A leucine in a loop beside the edge of a β-strand marked the site studied here, on a phage tail assembly chaperone-like domain-containing protein from an unclassified Chelatococcus. The binder was a 65-residue minibinder. All structures and changes in binding described below were predicted, and none was measured.

Target sequence: MKRFVHYDPATLRIIQDNVGLDLVERPGLATAELPGNTPLGITDETHRIDPETLTVLPRPEAFTWGQALTVEAVRILRNGELIVTDAFMVPDRPISSELRDAWATYRQALRDLPDAGDAAAMVAAWPIRPDGIDAVIHLRTD

Starting binder: GIKPYYNAPVHGDYADVIVQDEDDPDKRIELRLPKPKAIELMDKILNADDLTFEEAEEIIEEVLQ

Structure prediction before any mutation:
């Protein structure tokens, strides 16, 4: 078994947390292997990539993502959020038409984020999910 | 044996869990679960030795009730 993350090589932000039989590469992202006993649920709030060794380390309390955020990193986050929310758009999912419309509106706002401009503008324009969760709360500057 | 996969964007509430029979391509389960549930499932699968696909199905049923 292989324990690993994918990260954005430009920002060193961790994008995906993985376990699998073999390492799986993701186009546009770099891969960092972890000790096999590392608990699942690593996030970019809890861990970072060491710029010197390219290994996974606990995130220091003073580190903020806003200092190194790129448009490419935000686009990758946006694409991940579209993938996660695909399940709400399936025709046979038993949700109200109002909730489905709210998710469709959220997803359209995600598609429009690149129109906002740079990475900071895209994060500022990022909508709140219909379930009340702020997917980018850790990236917002006040 | 089986080939388990866990894949989750670090942002968002859901993870994908895939359980594939090592030899039979028709024996495959794909789940999209809330992260706490997906992690519970993967912890059980990864702590077990040499699961059959049918044994993994039993673990999935137990976790998902």
């Amino acid at each position: 078994m292989k324990r690993f993350v994918h990260y954005d090589p430009a920002t060193l932000r961790i994008i995906q947390d993985n376990v699998g039989l073999d390492l799986v590469e993701r186009p546009g992202l770099a891969t960092a292997e972890l000790p096999g006993n590392t608990p699942l649920g690593i996030t970019d709030e809890t861990h970072r990539i060491d710029p010197e060794t390219l290994t996974v380390l606990p995130r220091p309390e003073a580190f903020t993502w806003g200092q190194a955020l790129t448009v490419e990193a935000v686009r990758i986050l946006r694409n991940g959020e579209l993938i996660v929310t695909d399940a709400f758009m399936v025709p046979d999912r038993p949700i109200s038409s109002e909730l489905r419309d709210a998710w469709a509106t959220y997803r359209q706002a995600l598609r429009d984020l690149p129109d906002a401009g740079d990475a900071a503008a895209m994060v500022a324009a990022w909508p709140i999910r219909p379930d009340g969760i702020d997917a980018v709360i850790h990236l917002r500057t006040d | 044996g089986i080939k388990p996969y866990y894949n989750a964007p670090v942002h968002g509430d859901y993870a994908d869990v895939i359980v594939q029979d090592e030899d039979d391509p028709d024996k495959r389960i794909e789940l999209r679960l809330p992260k706490p549930k997906a992690i519970e499932l993967m912890d059980k699968i990864l702590n077990a030795d040499d699961l059959t696909f049918e044994e993994a199905e039993e673990i999935i049923e137990e976790v998902l009730q």

At the start, the binder's first strand paired with the target through backbone hydrogen bonds from Tyr6 to target Val19 and from Ala8 to target Asp17. Val10, in the following loop, continued the pairing to target Ile15. The binder's first helix rested Ile39 and Met42 on the leucine, target Leu40.

If H11K+Q20E were made, binding to the target would probably be improved. His11, in the binder's loop, had packed against and hydrogen-bonded to target Asp44, whereas Lys11 made no lasting contact. Position 20, on the second strand, made none before or after, and binder Asn7 lost its hydrogen bond to target Gln16. The contacts did not explain the gain, but both replacements were carried forward.

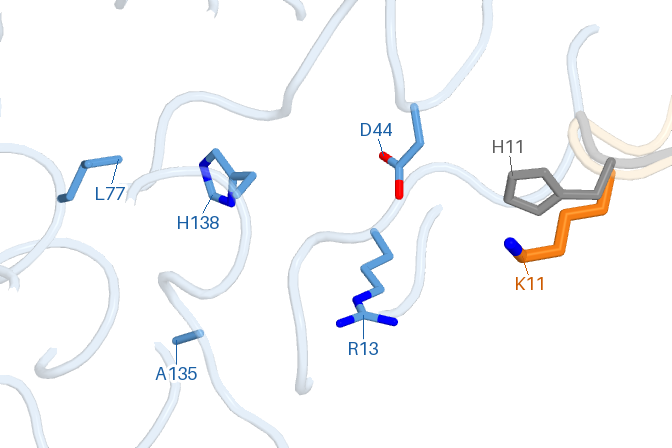
H11K near target Arg13 and Asp44, with the old side chain in gray, the new one in orange and target residues in blue. Each close-up shows one of several predicted models, with close polar atoms joined by dashes; the description keeps to bonds found in a majority of the models.

Our model suggested that A8H+P9L severely hindered recognition of the target. No reliable pose was obtained. Ala8 had paired with target Asp17, and Pro9 had lain lightly against target Ile15 and Gln16. Larger side chains may have crowded this end of the binder's strand.

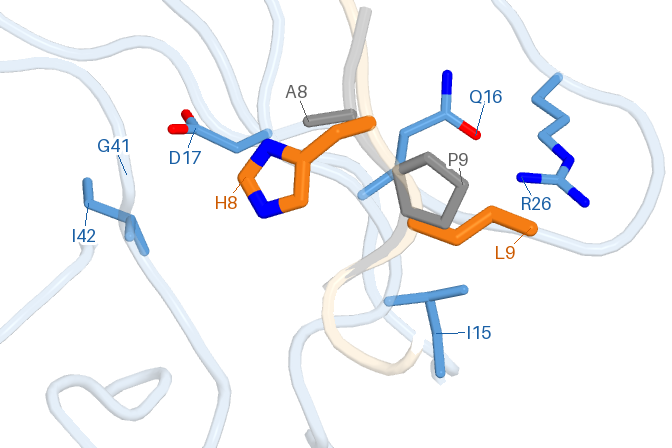
A8H+P9L near target Ile15, Gln16 and Asp17.

K3P+D43L on the target was a probable wash. Pro3 exchanged the lysine's contact with target Leu21 for one with target Met1, which binder Pro4 no longer touched. In the helix, Leu43 lost the aspartate's marginal contact with target Leu40. Both positions appeared peripheral, and the pair was not retained.

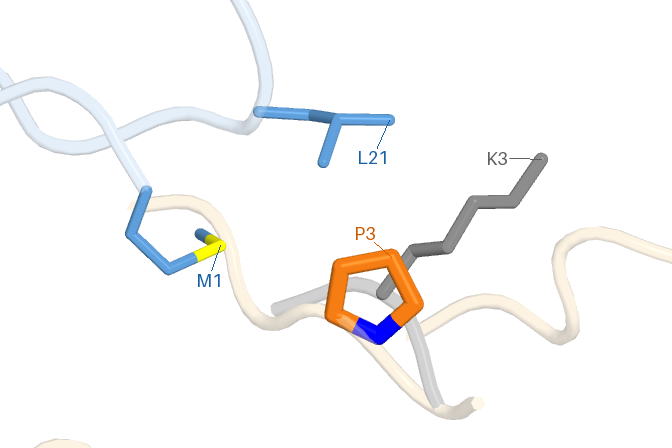
K3P near target Met1 and Leu21.

Variant K3R+I39V, assessed against the target, gave a predicted gain in affinity. Arg3 still packed on target Leu21, and the shorter Val39 still reached target Leu40. Binder Tyr6 gained contact with target Asn18, while binder Val10 lost target Gln16. Neither replacement could be credited alone, and together they gave the best design so far.

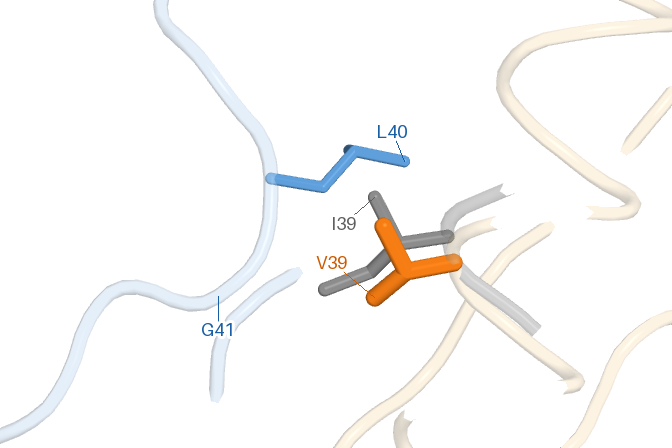
I39V beside target Leu40 and Gly41.

Had Y6E+K11S been made, binding would probably have been badly compromised. The complex could not be modelled with confidence. Binder Tyr6 had spanned target Asp17, Asn18, Val19 and Leu40, whereas Lys11 had no persistent partner. Loss of the ring from a partly nonpolar surface was therefore the likelier cause.

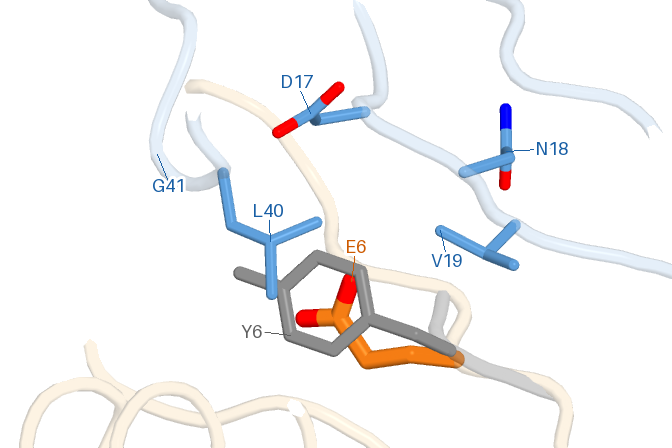
Y6E, placed on the earlier pose, near target Asp17, Val19 and Leu40.

The model indicated that R3M+Y6N greatly weakened recognition, again leaving no dependable pose. Methionine could in principle pack on target Leu21 as Arg3 had, but asparagine offered little to replace the broad face of Tyr6. This suggested that even a neutral polar side chain was a poor substitute for the ring.

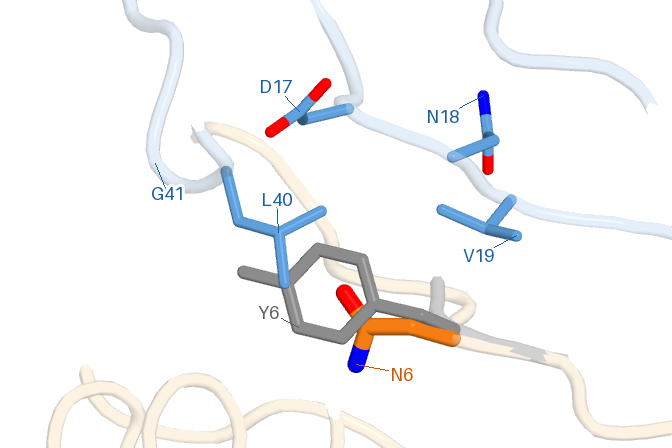
Y6N, placed on the earlier pose, near target Asn18, Val19 and Leu40.

For A8L+M42D, the probable result was a large impairment. Leu8 kept the backbone bond to target Asp17 and reached target Leu40. Asp42 also touched Leu40 but lost the methionine's contact with target Val19, and binder Tyr6 stopped packing on target Asp17 and Asn18. A carboxylate against a nonpolar patch may have cost more than new hydrogen bonds from binder Tyr5 and Asn7 returned.

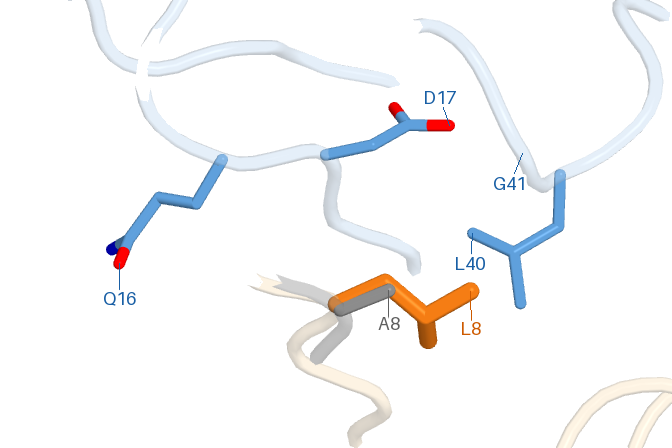
A8L near target Asp17 and Leu40.

Variant Y5R+A8L showed a predicted loss in affinity. Binder Tyr5 had lain across target Gly20 and Leu21, whereas Arg5 only grazed Val19 and Gly20. Leu8 kept its backbone bond, and binder Tyr6 gained hydrogen bonds to target Asp17 and the Gly41 backbone. The loss was milder than with A8L+M42D, hinting that M42D was more damaging than Y5R.

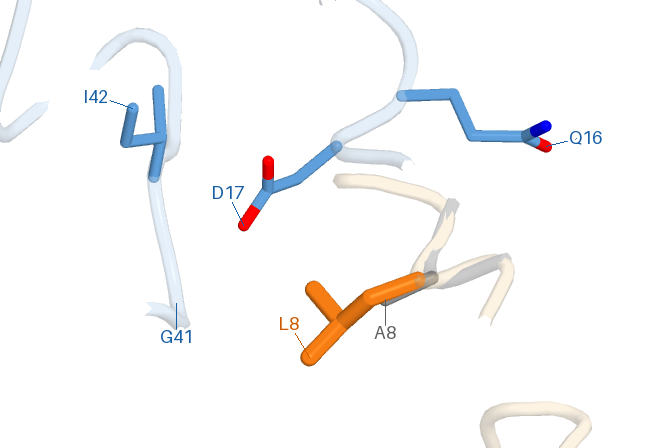
A8L near target Gln16, Asp17 and Gly41.

With Y5W+D43K, binding would probably be heavily compromised. Trp5 preserved the packing on target Gly20 and Leu21 and extended it to Val24. Lys43 gave up only a faint contact with target Leu40, as Leu43 had done earlier. The contacts did not account for so large a decline.

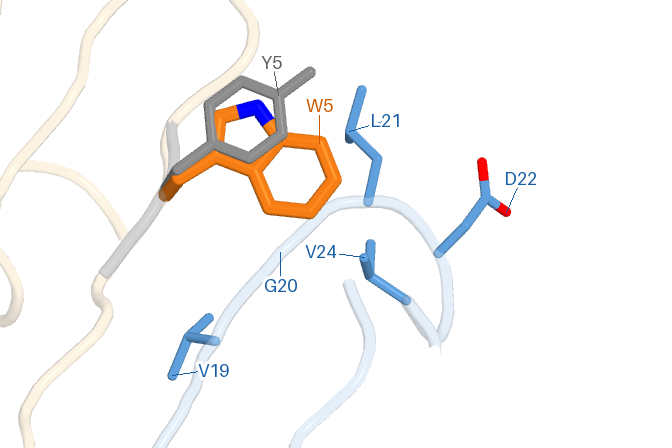
Y5W near target Gly20, Leu21 and Val24, with the old binder laid onto the new pose.

According to the model, A8Y+V10E strongly hindered recognition, and no credible pose emerged. Ala8 had sat close against the target strand, and Val10 had packed on target Ile14, Ile15 and Thr43. Tyrosine may have been too bulky, or glutamate unwelcome beside these residues and the acidic target Asp44.

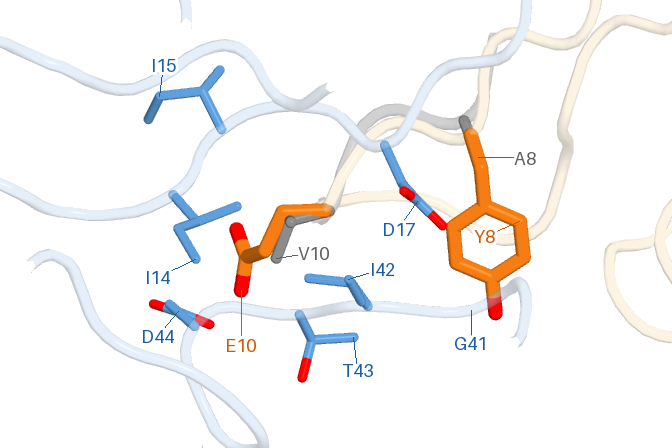
A8Y+V10E, placed on the earlier pose, near target Ile15, Asp17 and Asp44.

Y5N+M42R amounted to a probable severe impairment. The binder could not be placed reliably. The pair removed the ring covering target Gly20 and Leu21 and put a charge where methionine had met target Val19 and Leu40. Either change could have disrupted nonpolar packing.

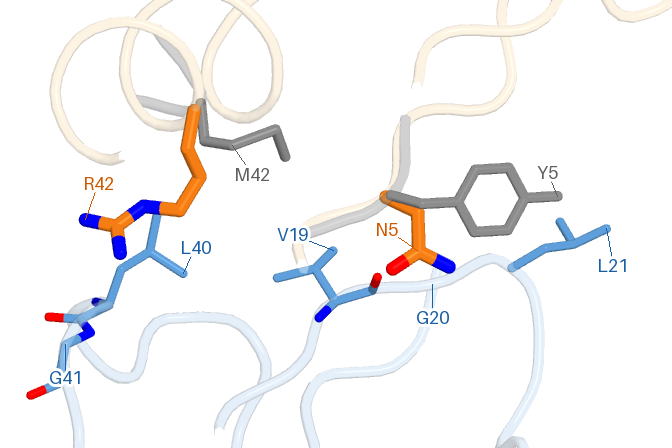
Y5N+M42R, placed on the earlier pose, near target Gly20, Leu21 and Leu40.

Variant R3E+V10A gave essentially no change in predicted affinity. Glu3 only brushed target Leu21. Ala10 lost target Ile14 but kept its backbone bond to Ile15 and its packing on Ile15 and Thr43. A small side chain thus seemed sufficient in the binder's loop, though the pair was not carried forward.

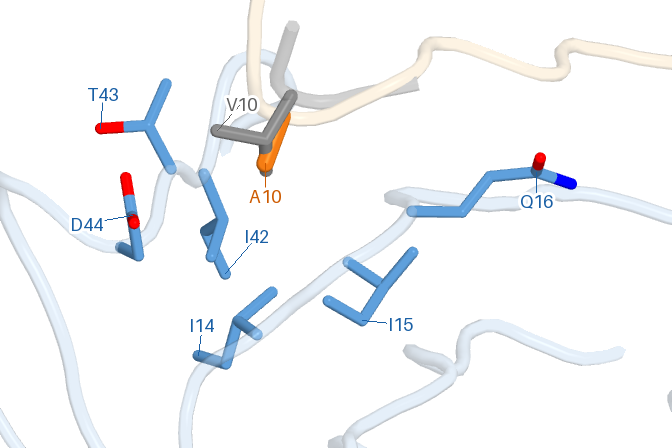
V10A near target Ile14, Ile15 and Thr43.

If P4W+P9T were introduced, binding would probably be greatly compromised. No trustworthy pose was found. Pro4 had packed on target Met1 and Pro9 on target Gln16. Because proline restricts the backbone, these residues may also have held the binder's strand in shape for pairing.

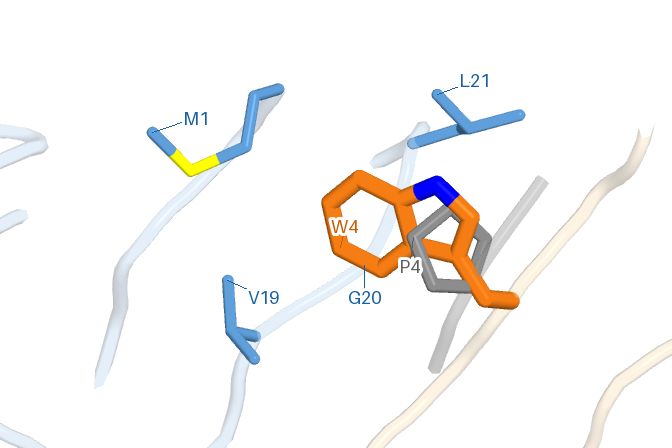
P4W near target Met1, Val19 and Leu21.

Our model suggested that Y5S+Y6N sharply reduced recognition. Ser5 made only glancing contact with target Val19 and Gly20. Asn6 kept the backbone bond to Val19 but lost all of the tyrosine's packing, and the binder shifted. Strand pairing apparently could not make up for the missing rings.

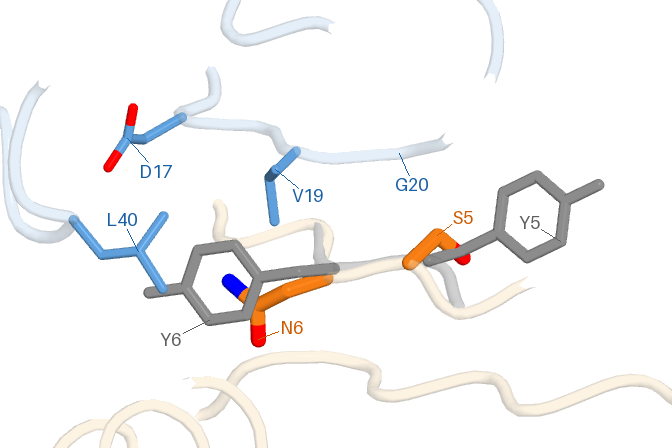
Y5S+Y6N near target Val19, Gly20 and Leu40, with the old binder laid onto the new pose.

A8D+V39E on the target was a probable major impairment, with no well-defined pose. Aspartate replaced the alanine paired with target Asp17, and glutamate replaced the valine resting on target Leu40. Repulsion between like charges and burial of a carboxylate were both plausible causes.

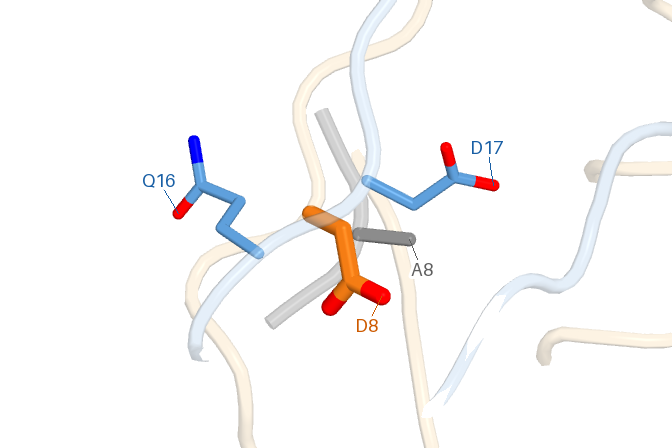
A8D, placed on the earlier pose, near target Gln16 and Asp17.

Variant V10S+V39I produced a predicted gain in affinity. Ser10 kept the backbone bond to target Ile15 and packed on Ile15, Thr43 and Asp44. It also hydrogen-bonded to the backbones of target Ile14 and Asp44, which valine's side chain could not do. The restored Ile39 packed on target Leu40, as Val39 had. The new bonds offered a likely, though not isolated, explanation, and this became the best design so far.

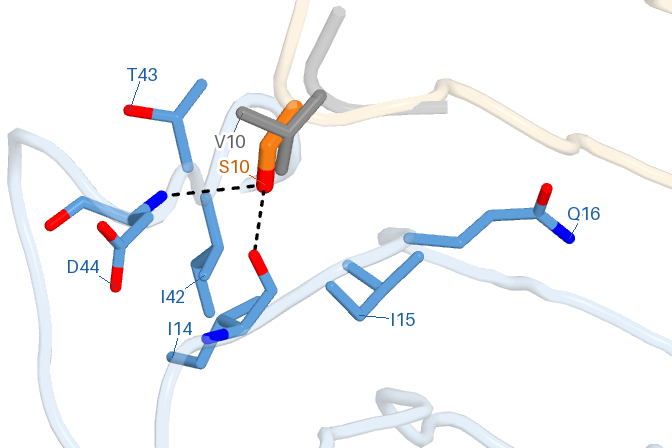
V10S near target Ile14, Ile15, Thr43 and Asp44.

Were K35N+M42I made, binding would probably be compromised. In the binder's helix, Asn35 lost a slight contact with target Thr43, and Ile42 scarcely reached target Val19 and Leu40. Binder Tyr5 also lost target Gly20 and gained Asn18. The shorter, branched isoleucine seemed unable to match methionine's reach despite being nonpolar.

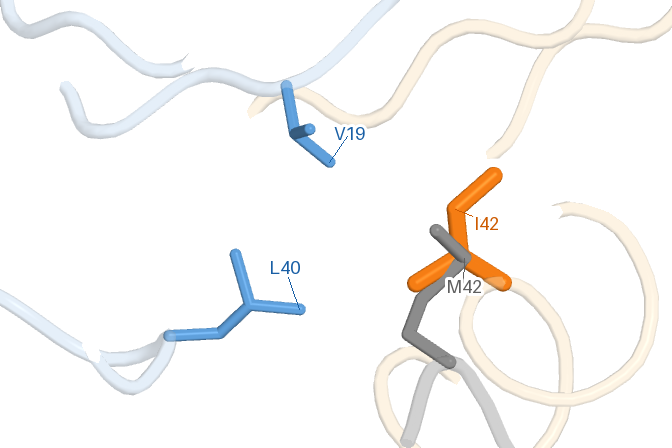
M42I beside target Val19 and Leu40.

The model suggested that A8T+S10W greatly hindered recognition. Thr8 added packing on target Asp17. Trp10 reached target His138 and hydrogen-bonded to Asp44, but lost serine's bond to the Ile14 backbone and its contact with Thr43. Strand pairing persisted, yet the pose moved and binder Tyr6 lost target Asn18, consistent with excess bulk.

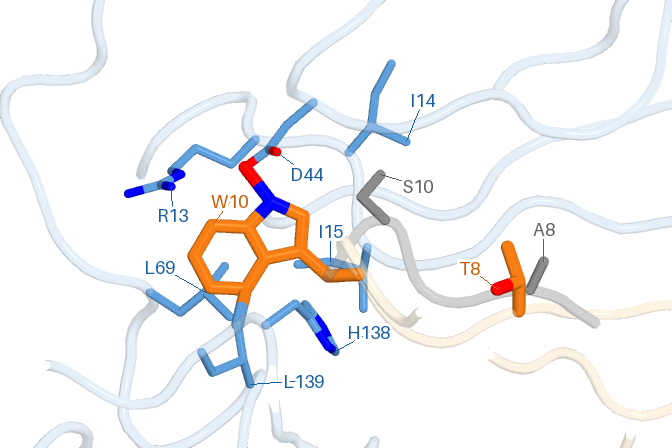
A8T+S10W near target Ile15, Asp44 and His138, with the old binder laid onto the new pose.

The best design overall carried K3R+V10S+H11K+Q20E, with position 39 back at isoleucine. It was predicted to bind far better than the starting binder, through a confidently modelled interface.

Final binder: GIRPYYNAPSKGDYADVIVEDEDDPDKRIELRLPKPKAIELMDKILNADDLTFEEAEEIIEEVLQ

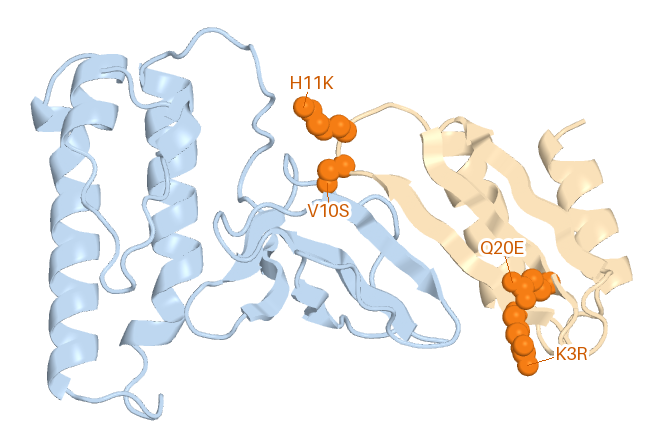
The whole final complex, with the target in pale blue, the binder in pale orange and side chains that differ from the start as orange spheres.

The predictions favored a binder that paired with target Ile15, Asp17 and Val19 through its backbone and covered the nonpolar surface around target Leu40. On the binder's strand, this meant tyrosine at position 5 over target Gly20 and Leu21, tyrosine at 6 across target Asp17 to Val19 and Leu40, and alanine at 8, with Asn7 hydrogen-bonded to target Asn18. Position 10 suited a small residue, with serine able to bond to the target's backbone. In the helix, isoleucine or valine at 39, methionine at 42 and leucine at 46 covered target Leu40 and Val19. Position 3 appeared tolerant.

Because replacements came in pairs, the cautions were inferences. The predictions argued against exchanging either tyrosine, enlarging Ala8, replacing Pro4 or Pro9, placing a bulky or acidic residue at 10, shortening Met42, or putting a charge at 39 or 42.